# Editing a minibinder against a Sphingomonas TonB family protein

This site on a TonB family protein from Sphingomonas poses a mixed chemical problem. A strand edge offers backbone hydrogen bonds, while nearby loops and helices set hydrophobic side chains among charged ones, many of them arginines. A binder has to cover the nonpolar patches without leaving buried polar groups unpaired.

Target sequence: MPVALLALLSLPVPPPPSEGQRTDVVAFKATDVSCADGPVAAGAILTPFSAISTRYAAAGGMTAPTHRLTFVIDAQGHARTIRREPAPSAGWFVDTSDLAPALAASQFPVGAPRTGCSVRFTVSTEPLEAAAMPVLYELASRPETIGYPAALFERVRPMGSNCPRQPGQYRRLNMPPFETLPRSPGGPAWVFLAFDVDTAGKPGNVRVLGTSGNAALDRAGREALLANRYAPGGGYRGCTYHFFLNGGADHPAPDLGPDSPADTGDQPGCVIDPRSIRSLLDGSAYPRPAWRRRIEGVAVIAYDTAPWGAVGNPKILTSEPDDSFGNTARNILSNAQTTPSDTGRRGCVQRVRFKLPADGVVR

Starting binder, 71 residues: TIVIRAFDSKTFKKLLKFIHKNQDKLTKEQIRELLKYIMRKFPDITIDFPLPDDDDDDVFYILKLLQQLIN

Predicted complex (target, then binder):
């Protein structure tokens, strides 16, 4: 049988992979930006981070979802009261956690406050294997890439690389002096580097494959990488490394207005035992997407207490600039313990503020 | 009012600084044990991190992840 005929007979439509996973690179674009008093330039909105989407369904004509956010613009040109409209997620596992923080960090023209504002983020997708390299470098340069597909790291791997894929090749790891680096006004910064390792384990031939454009980070990242040490051996070509810097201007939470309910958290029956929430206050509860953009927040939570001190029926009264702070505060209080009382109490109110580190200016 | 700060533990920073300063003097096993200690002490901030295996060489990958937490 001729080889061409065997190839045709051996090309049945293969079944989908048994895990069923399909991986797309997802980009978000702000469109249809308007307030009650007229349109708003979409270019004022910072670009949200690209995401990786996984799907377990077969390929098909599924329409890319859109995400609508409502907000107001305050007198300083900042988006506030950011709320997400519910959207179907049918088979789409997309990280959209940066949509509201990108909006909150955006700068609109200073002036009279504007109300009734909305934005629609449209989604464009591309298979991971076909996505543009600059986008893949950005994705590979996130501060945490645990759970990202191995295929991403294969795509960003330099052609002809013999670099070991396992991190255990390091002998000394250095980092940039992040606390001294200037922050990028448009948001977080990143750099994706390639390098070679000589037979003594010394890095060299450092080159930028992708960058967000923060020249100080690019330089400091190169210097830190050159100071690393690797296992001696036959030498390696086409190794990769990245750095990520949280960024943007500091975005303080708005003041609570005069209509805000008074904090009753110091009243009998409402007092949260700080020992019951100390482990949640170690900073792990701070919404990471907001942290990456240096966004502070505030929440006001109503709750009831049982006589034995359990917190019940926590409700978000206020969450600024977006829902993440109220959701976090409600979850913290749901696991809290109050001082026991004879009857418990209804209608407690706790204010919760989310602050950048006390010496965040130290970088 | 309850104040929640972004992660800024002095103990965490001191432990990372100690590891960084002494990388040439510590064995990989000693670094692994220090990383296990940090992850047990700060379980919520490290919940998504891989665990250091007894024989695995990804100790420095975890160290890199920890250093990014104080960015």
């Amino acid at each position: 049988m001729p080889v061409a005929l065997l190839a045709l007979l051996s090309l049945p439509v293969p079944p989908p992979p048994s895990e069923g996973q399909r991986t797309d690179v997802v980009a978000f674009k702000a469109t249809d930006v308007s307030c009650a008093d007229g349109p708003v330039a979409a270019g004022a909105i910072l670009t949200p981070f690209s995401a990786i989407s996984t799907r377990y369904a077969a390929a098909g004509g599924m329409t890319a979802p859109t995400h609508r956010l409502t907000f107001v613009i305050d007198a300083q040109g900042h988006a506030r009261t950011i709320r997400r409209e519910p959207a179907p997620s049918a088979g789409w596992f997309v990280d959209t956690s940066d949509l509201a923080p990108a909006l909150a960090a955006s700068q609109f023209p200073v002036g009279a406050p504007r109300t009734g504002c909305s934005v629609r983020f449209t989604v464009s997708t591309e298979p991971l294997e076909a996505a543009a390299m600059p986008v893949l470098y950005e994705l590979a340069s996130r501060p945490e890439t645990i759970g990202y597909p191995a295929a991403l790291f294969e795509r960003v791997r330099p052609m002809g690389s013999n670099c070991p894929r396992q991190p255990g090749q390091y002998r000394r790891l250095n980092m940039p002096p992040f606390e001294t680096l200037p922050r990028s006004p448009g948001g977080p910064a990143w750099v994706f580097l390639a390098f070679d390792v000589d037979t003594a384990g010394k890095p060299g031939n450092v080159r930028v494959l992708g960058t967000s454009g923060n020249a100080a980070l690019d330089r400091a990242g190169r210097e830190a990488l050159l100071a690393n040490r690797y296992a001696p051996g036959g030498g390696y070509r086409g190794c990769t490394y990245h750095f990520f810097l949280n960024g943007g201007a500091d975005h303080p939470a708005p003041d609570l207005g005069p209509d805000s309910p008074a904090d009753t958290g110091d009243q009998p029956g409402c007092v949260i035992d700080p020992r019951s929430i100390r482990s949640l206050l170690d900073g792990s509860a701070y919404p990471r997407p907001a942290w990456r953009r240096r966004i502070e927040g505030v929440a006001v939570i109503a709750y009831d207490t049982a006589p034995w001190g359990a917190v019940g029926n926590p409700k978000i009264l206020t969450s600024e600039p977006d829902d993440s702070f109220g959701n976090t505060a409600r979850n913290i209080l749901s696991n809290a313990q109050t001082t026991p009382s004879d009857t418990g109490r209804r209608g407690c109110v706790q204010r919760v503020r989310f602050k950048l580190p006390a010496d965040g200016v130290v970088r | 009012t309850i104040v929640i700060r972004a992660f800024d533990s002095k103990t965490f920073k001191k432990l990372l600084k100690f590891i960084h300063k002494n990388q040439d003097k510590l064995t990989k096993e000693q670094i692994r044990e220090l990383l296990k200690y940090i992850m047990r002490k700060f379980p919520d901030i490290t919940i998504d991190f891989p665990l250091p295996d007894d024989d695995d060489d990804d100790v420095f990958y975890i160290l890199k992840l920890l250093q990014q937490l104080i960015n």

All structures and binding effects described here are computed predictions rather than measurements. Each trial is compared with the parent sequence, the best design up to that point, and edited positions always belong to the binder.

## Trial 1: N to Y at position 71

Predicted affinity is about the same, and the parent sequence stays. The terminal N71 lies against target F178, L245 and N246 and hydrogen bonds to the backbone of F244 and N246. Tyrosine keeps target F178, bonds to N246 through its own backbone and adds a hydrogen bond to E179. Gains and losses appear to cancel.

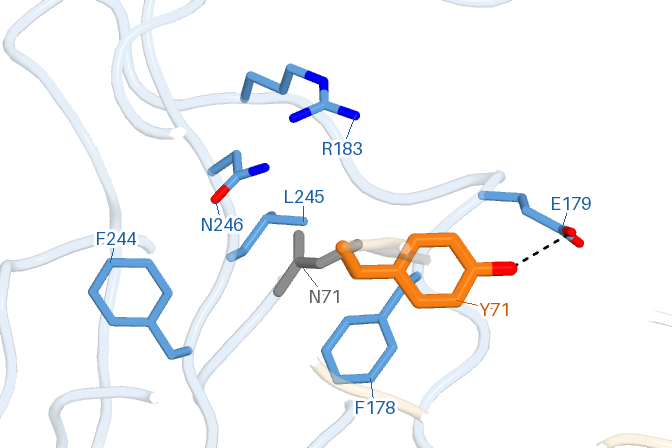
N to Y at position 71 near target F178, E179 and N246, with the old side chain gray, the new one orange and target residues blue. Each close-up shows one of several predicted models, with close polar atoms joined by dashes; the text counts only contacts that most of the models share.

## Trial 2: F to P at position 7

This edit comes out ahead in the prediction and is carried forward. In the loop after the binder's first strand, proline touches target G283 and W291, just as phenylalanine does. Elsewhere, binder I2 reaches target L281, and binder D44 gains a hydrogen bond to the backbone of target G283. Proline restricts backbone rotation, so it may hold the loop in a useful shape.

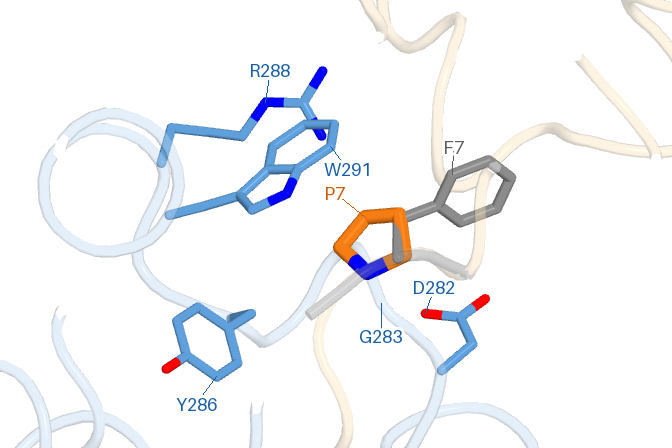
F to P at position 7, beside target G283 and W291.

## Trial 3: F to L at position 60

Predicted affinity is far lower, and the edit is dropped. In the third helix, F60 rests on target Y170, R171 and L173. The variant cannot be placed reliably, so its contacts are unknown. A broad aromatic ring plausibly covers this target loop better than a smaller, branched side chain.

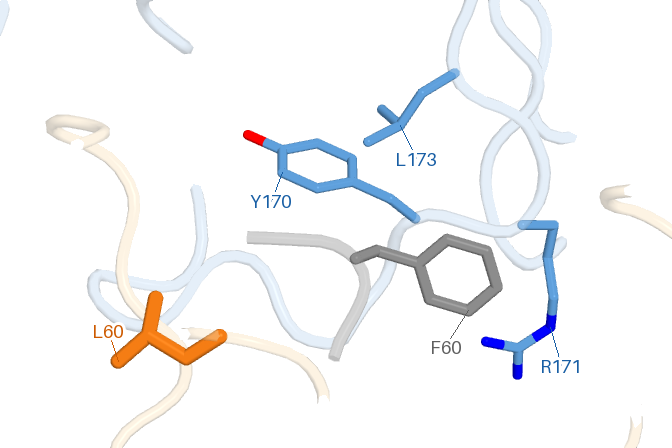
F to L at position 60, overlaid on the parent's pose, with target Y170, R171 and L173.

## Trial 4: A to M at position 6

The variant falls far behind in the prediction, so alanine stays. Just past the first strand, A6 touches target Y286 and L356 and shares a backbone hydrogen bond with K355. Methionine keeps target Y286 and K355 and exchanges L356 for W291 and P357. Meanwhile, binder P7 loses target W291, and binder I45 loses its bond to target R288. The longer side chain may crowd out neighbouring interactions.

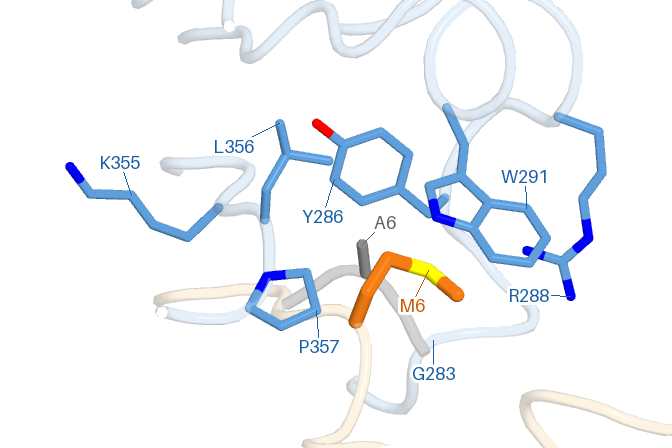
A to M at position 6, among target Y286, W291, L356 and P357.

## Trial 5: R to K at position 5 and F to L at position 60

Together these give much lower predicted affinity, and neither is kept. Strand position 5 only grazes the target with either residue. L60 meets the same target residues as F60, while binder I2 and I4 both lose target L281. Given trial 3, leucine is the likelier cause, although its own contacts do not explain the loss.

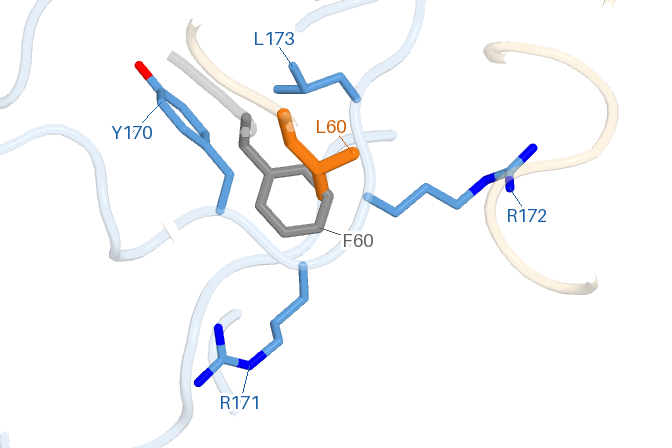
F to L at position 60, with target Y170, R171, R172 and L173.

## Trial 6: K to T at position 28 and F to M at position 49

The pair comes out far behind in the prediction and is discarded. K28, in the second helix, has no stable target partner, whereas loop residue F49 leans on target I146. No dependable binding geometry emerges for the variant. Lost aromatic packing or a disturbed binder fold could be responsible, and the edits cannot be separated.

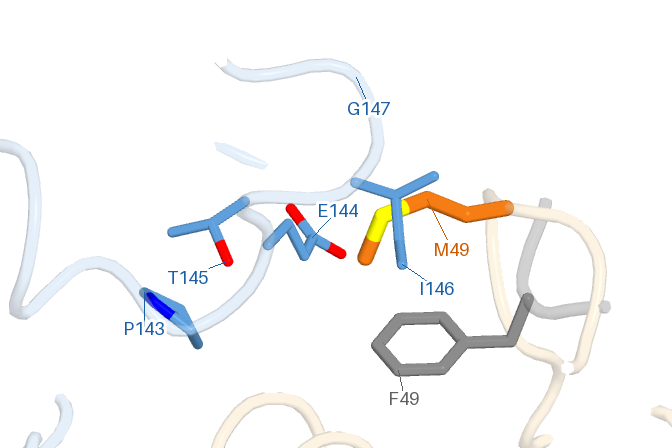
F to M at position 49, overlaid on the parent's pose, near target P143 and I146.

## Trial 7: Q to N at position 23 and I to R at position 45

Predicted affinity is again far lower, leaving the parent sequence unchanged. Q23, in the first helix, touches target R172 and hydrogen bonds to the backbone of L173; the shorter asparagine hardly reaches them. Loop residue I45 bonds through its backbone to target R288, but R45 finds no lasting contact, and the binder shifts. Either edit could account for the result.

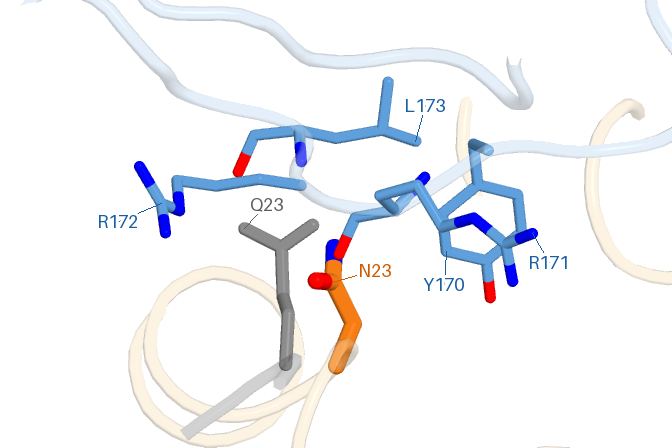
Q to N at position 23, beside target R172 and L173.

## Trial 8: I to M at position 2

The prediction is about level, and isoleucine is retained. Both residues pair their backbone with target R351 and R353 and sit against Q350 and V352. Methionine trades target L281 for I277, apparently an even exchange of hydrophobic partners.

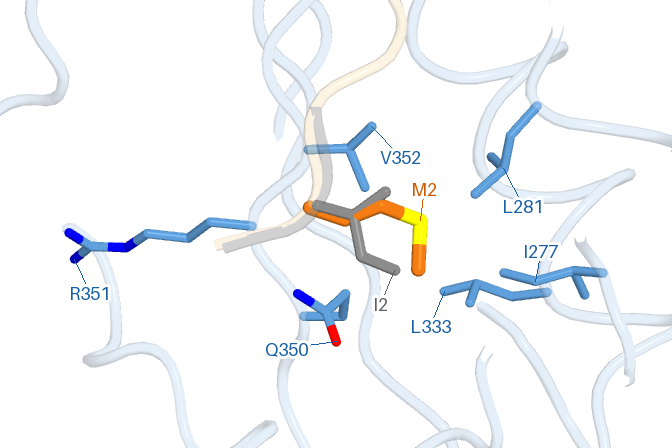
I to M at position 2, with target I277, L281, Q350 and V352.

## Trial 9: I to E at position 2 and L to E at position 69

This pair comes out behind in the prediction and is dropped. E2 preserves the strand pairing but loses target L281 and V352. In the third helix, E69 gives up packing with target P143 and forms salt bridges to R288 and R292, while approaching the negative E144. Lost hydrophobic contact and repulsion may outweigh the new bridges, though neither edit is isolated.

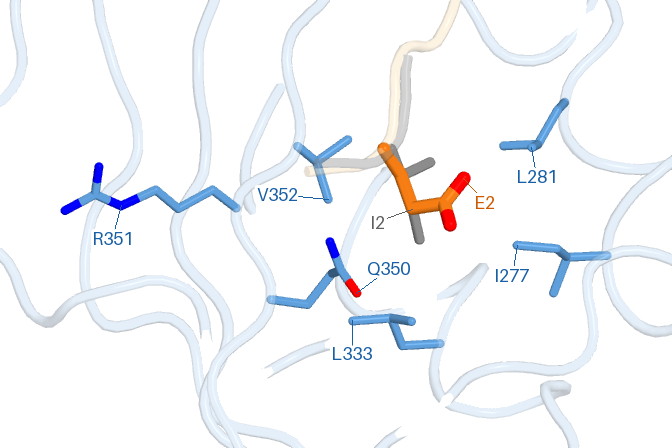
I to E at position 2, with target L281, Q350 and V352.

## Trial 10: K to G at position 64

Predicted affinity is higher, and G64 joins the parent sequence. Lysine lies against target Y241, whereas glycine only skims the surface. Binder Y61 now contacts target Y241, and binder K13 gains a salt bridge to target E179. Glycine usually destabilizes a helix, but removing a long side chain here may let the third helix settle better against the target.

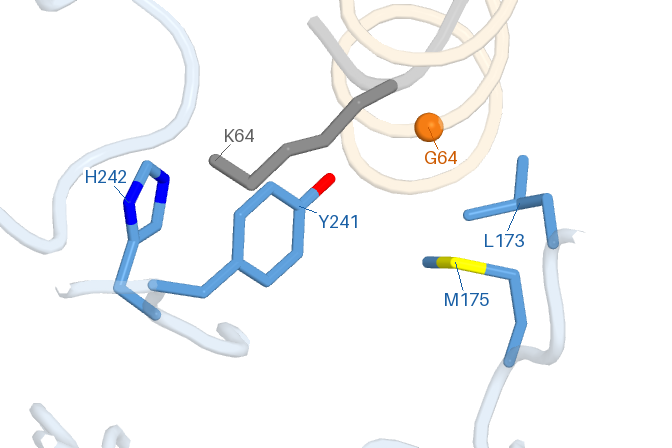
K to G at position 64, near target L173, M175 and Y241.

## Trial 11: D to T at position 58

Threonine comes out behind in the prediction, so aspartate stays. In the loop before the third helix, D58 touches target Q166 and Y170, and its backbone hydrogen bonds to Q166. T58 makes only glancing contact with target L9 and P167. Its branched side chain may favor a different loop shape.

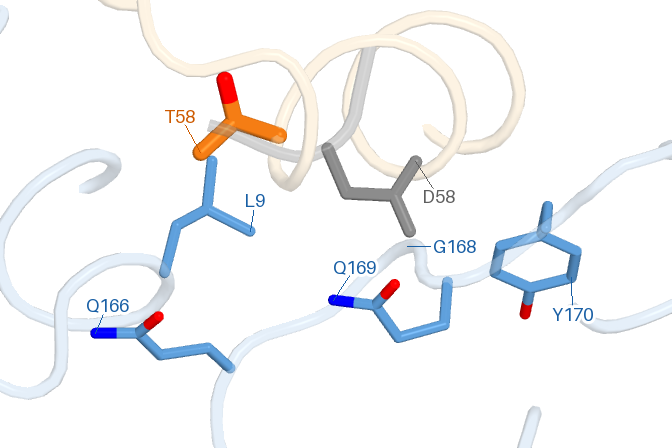
D to T at position 58, with target L9, Q166 and Y170.

## Trial 12: D to E at position 58 and Q to A at position 68

The result is far lower predicted affinity, and both edits are discarded. Q68, in the third helix, contacts target M175, F178 and F243 and hydrogen bonds to Y241 and the backbone of H242 and F244. Alanine cannot supply those bonds, and glutamate may disturb the binder loop beside target Q166. With no trustworthy placement of the variant, both explanations remain tentative.

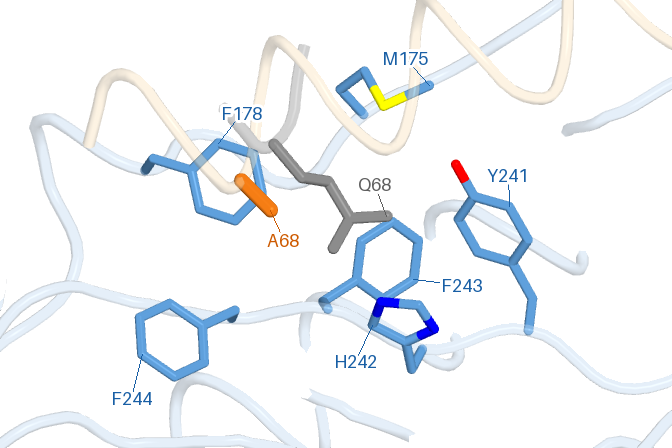
Q to A at position 68, with target Y241, H242, F243 and F244.

## Trial 13: R to T at position 5 and Q to N at position 68

Predicted affinity is essentially unchanged, and neither edit is adopted. T5 picks up target P357, where arginine has only faint contacts. N68 loses packing with target M175 and F178 but still bonds to the backbone of H242 and F244. This suggests that the amide matters more than its exact reach, although T5 could be compensating.

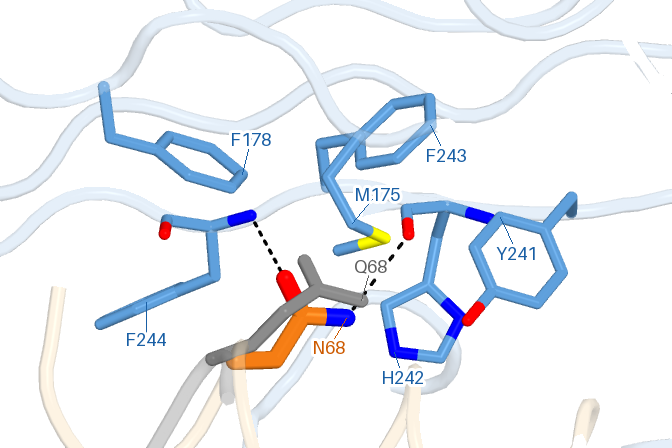
Q to N at position 68, with target M175, F178, H242 and F244.

## Trial 14: K to R at position 13 and H to L at position 20

These first-helix edits come out ahead in the prediction, and both are carried forward. H20 touches target N174, whereas leucine covers the hydrophobic L173 and M175. R13 still contacts target E179, but loses lysine's salt bridge and sits near the positive R183. Leucine's nonpolar fit is the more plausible benefit, but neither edit is tested alone.

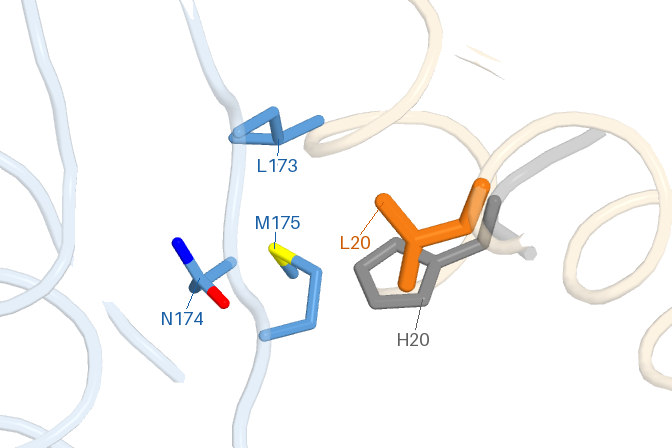
H to L at position 20, beside target L173, N174 and M175.

## Trial 15: V to T at position 3

The variant roughly ties in the prediction, so valine remains. Both strand residues rest against target K355. Their similar branched shapes probably matter more here than threonine's hydroxyl group.

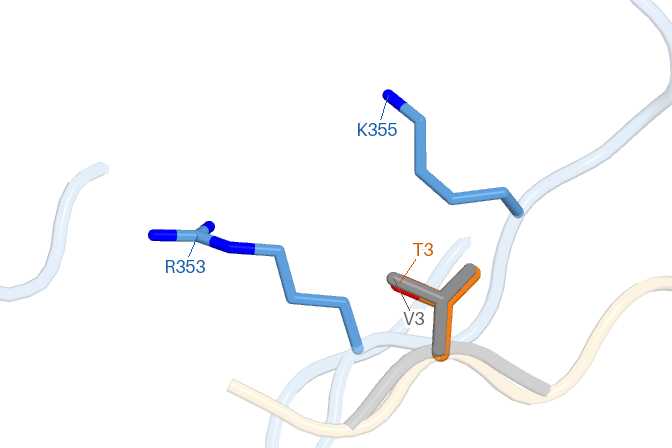
V to T at position 3, beside target R353 and K355.

## Trial 16: L to F at position 20 and D to N at position 24

Predicted affinity is lower, and the pair is not kept. F20 contacts target L173 and M175, as leucine does. One helical turn along, neutral N24 loses the salt bridge that D24 makes with target R172. The missing charge is a likely cause, though phenylalanine's bulk may contribute.

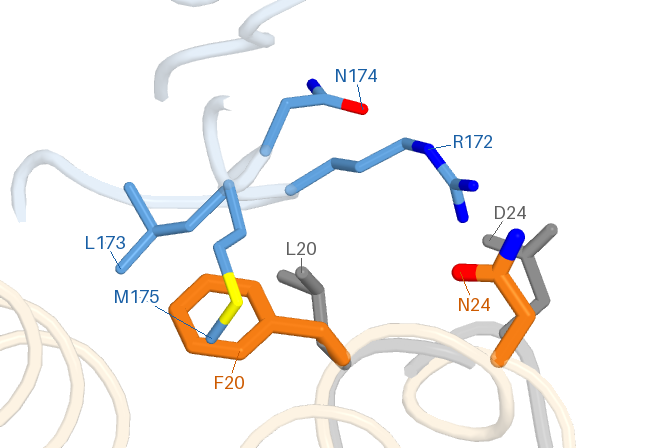
L to F at position 20 and D to N at position 24, with target R172, L173 and M175.

## The final design

The best design is the parent sequence established in trial 14. It carries F to P at position 7, K to R at position 13, H to L at position 20 and K to G at position 64. It comes out far ahead of the start in the prediction, with a confidently modelled interface.

Final sequence: TIVIRAPDSKTFRKLLKFILKNQDKLTKEQIRELLKYIMRKFPDITIDFPLPDDDDDDVFYILGLLQQLIN

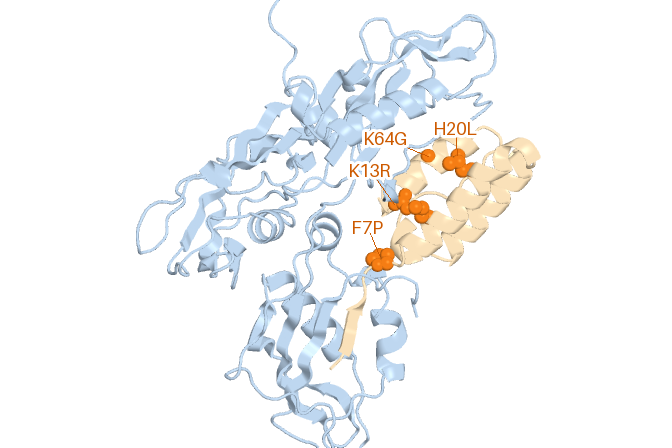
The final complex, with the target pale blue, the binder pale orange and side chains that differ from the start as orange spheres.

## What this target wants from a binder

The predictions favor a binder strand paired with target R351, R353 and K355, with hydrophobic side chains at binder positions 2 and 4. Position 3 accepts valine or threonine, and the following loop does best with a small alanine at 6 and proline at 7.

Along the target loop from Y170 to M175, the favored binder offers an aromatic F60, a nonpolar L20, a hydrogen-bonding Q23 and an acidic D24, although the evidence for the last three comes from paired edits. The predictions also favor aspartate at binder position 58, glycine over lysine at 64, and probably an amide at 68 to meet the target backbone.

They argue against extra bulk at position 6, leucine at 60 and threonine at 58. They also discourage replacing the hydrophobic residues at 2 and 69 together with glutamate, even though new salt bridges form.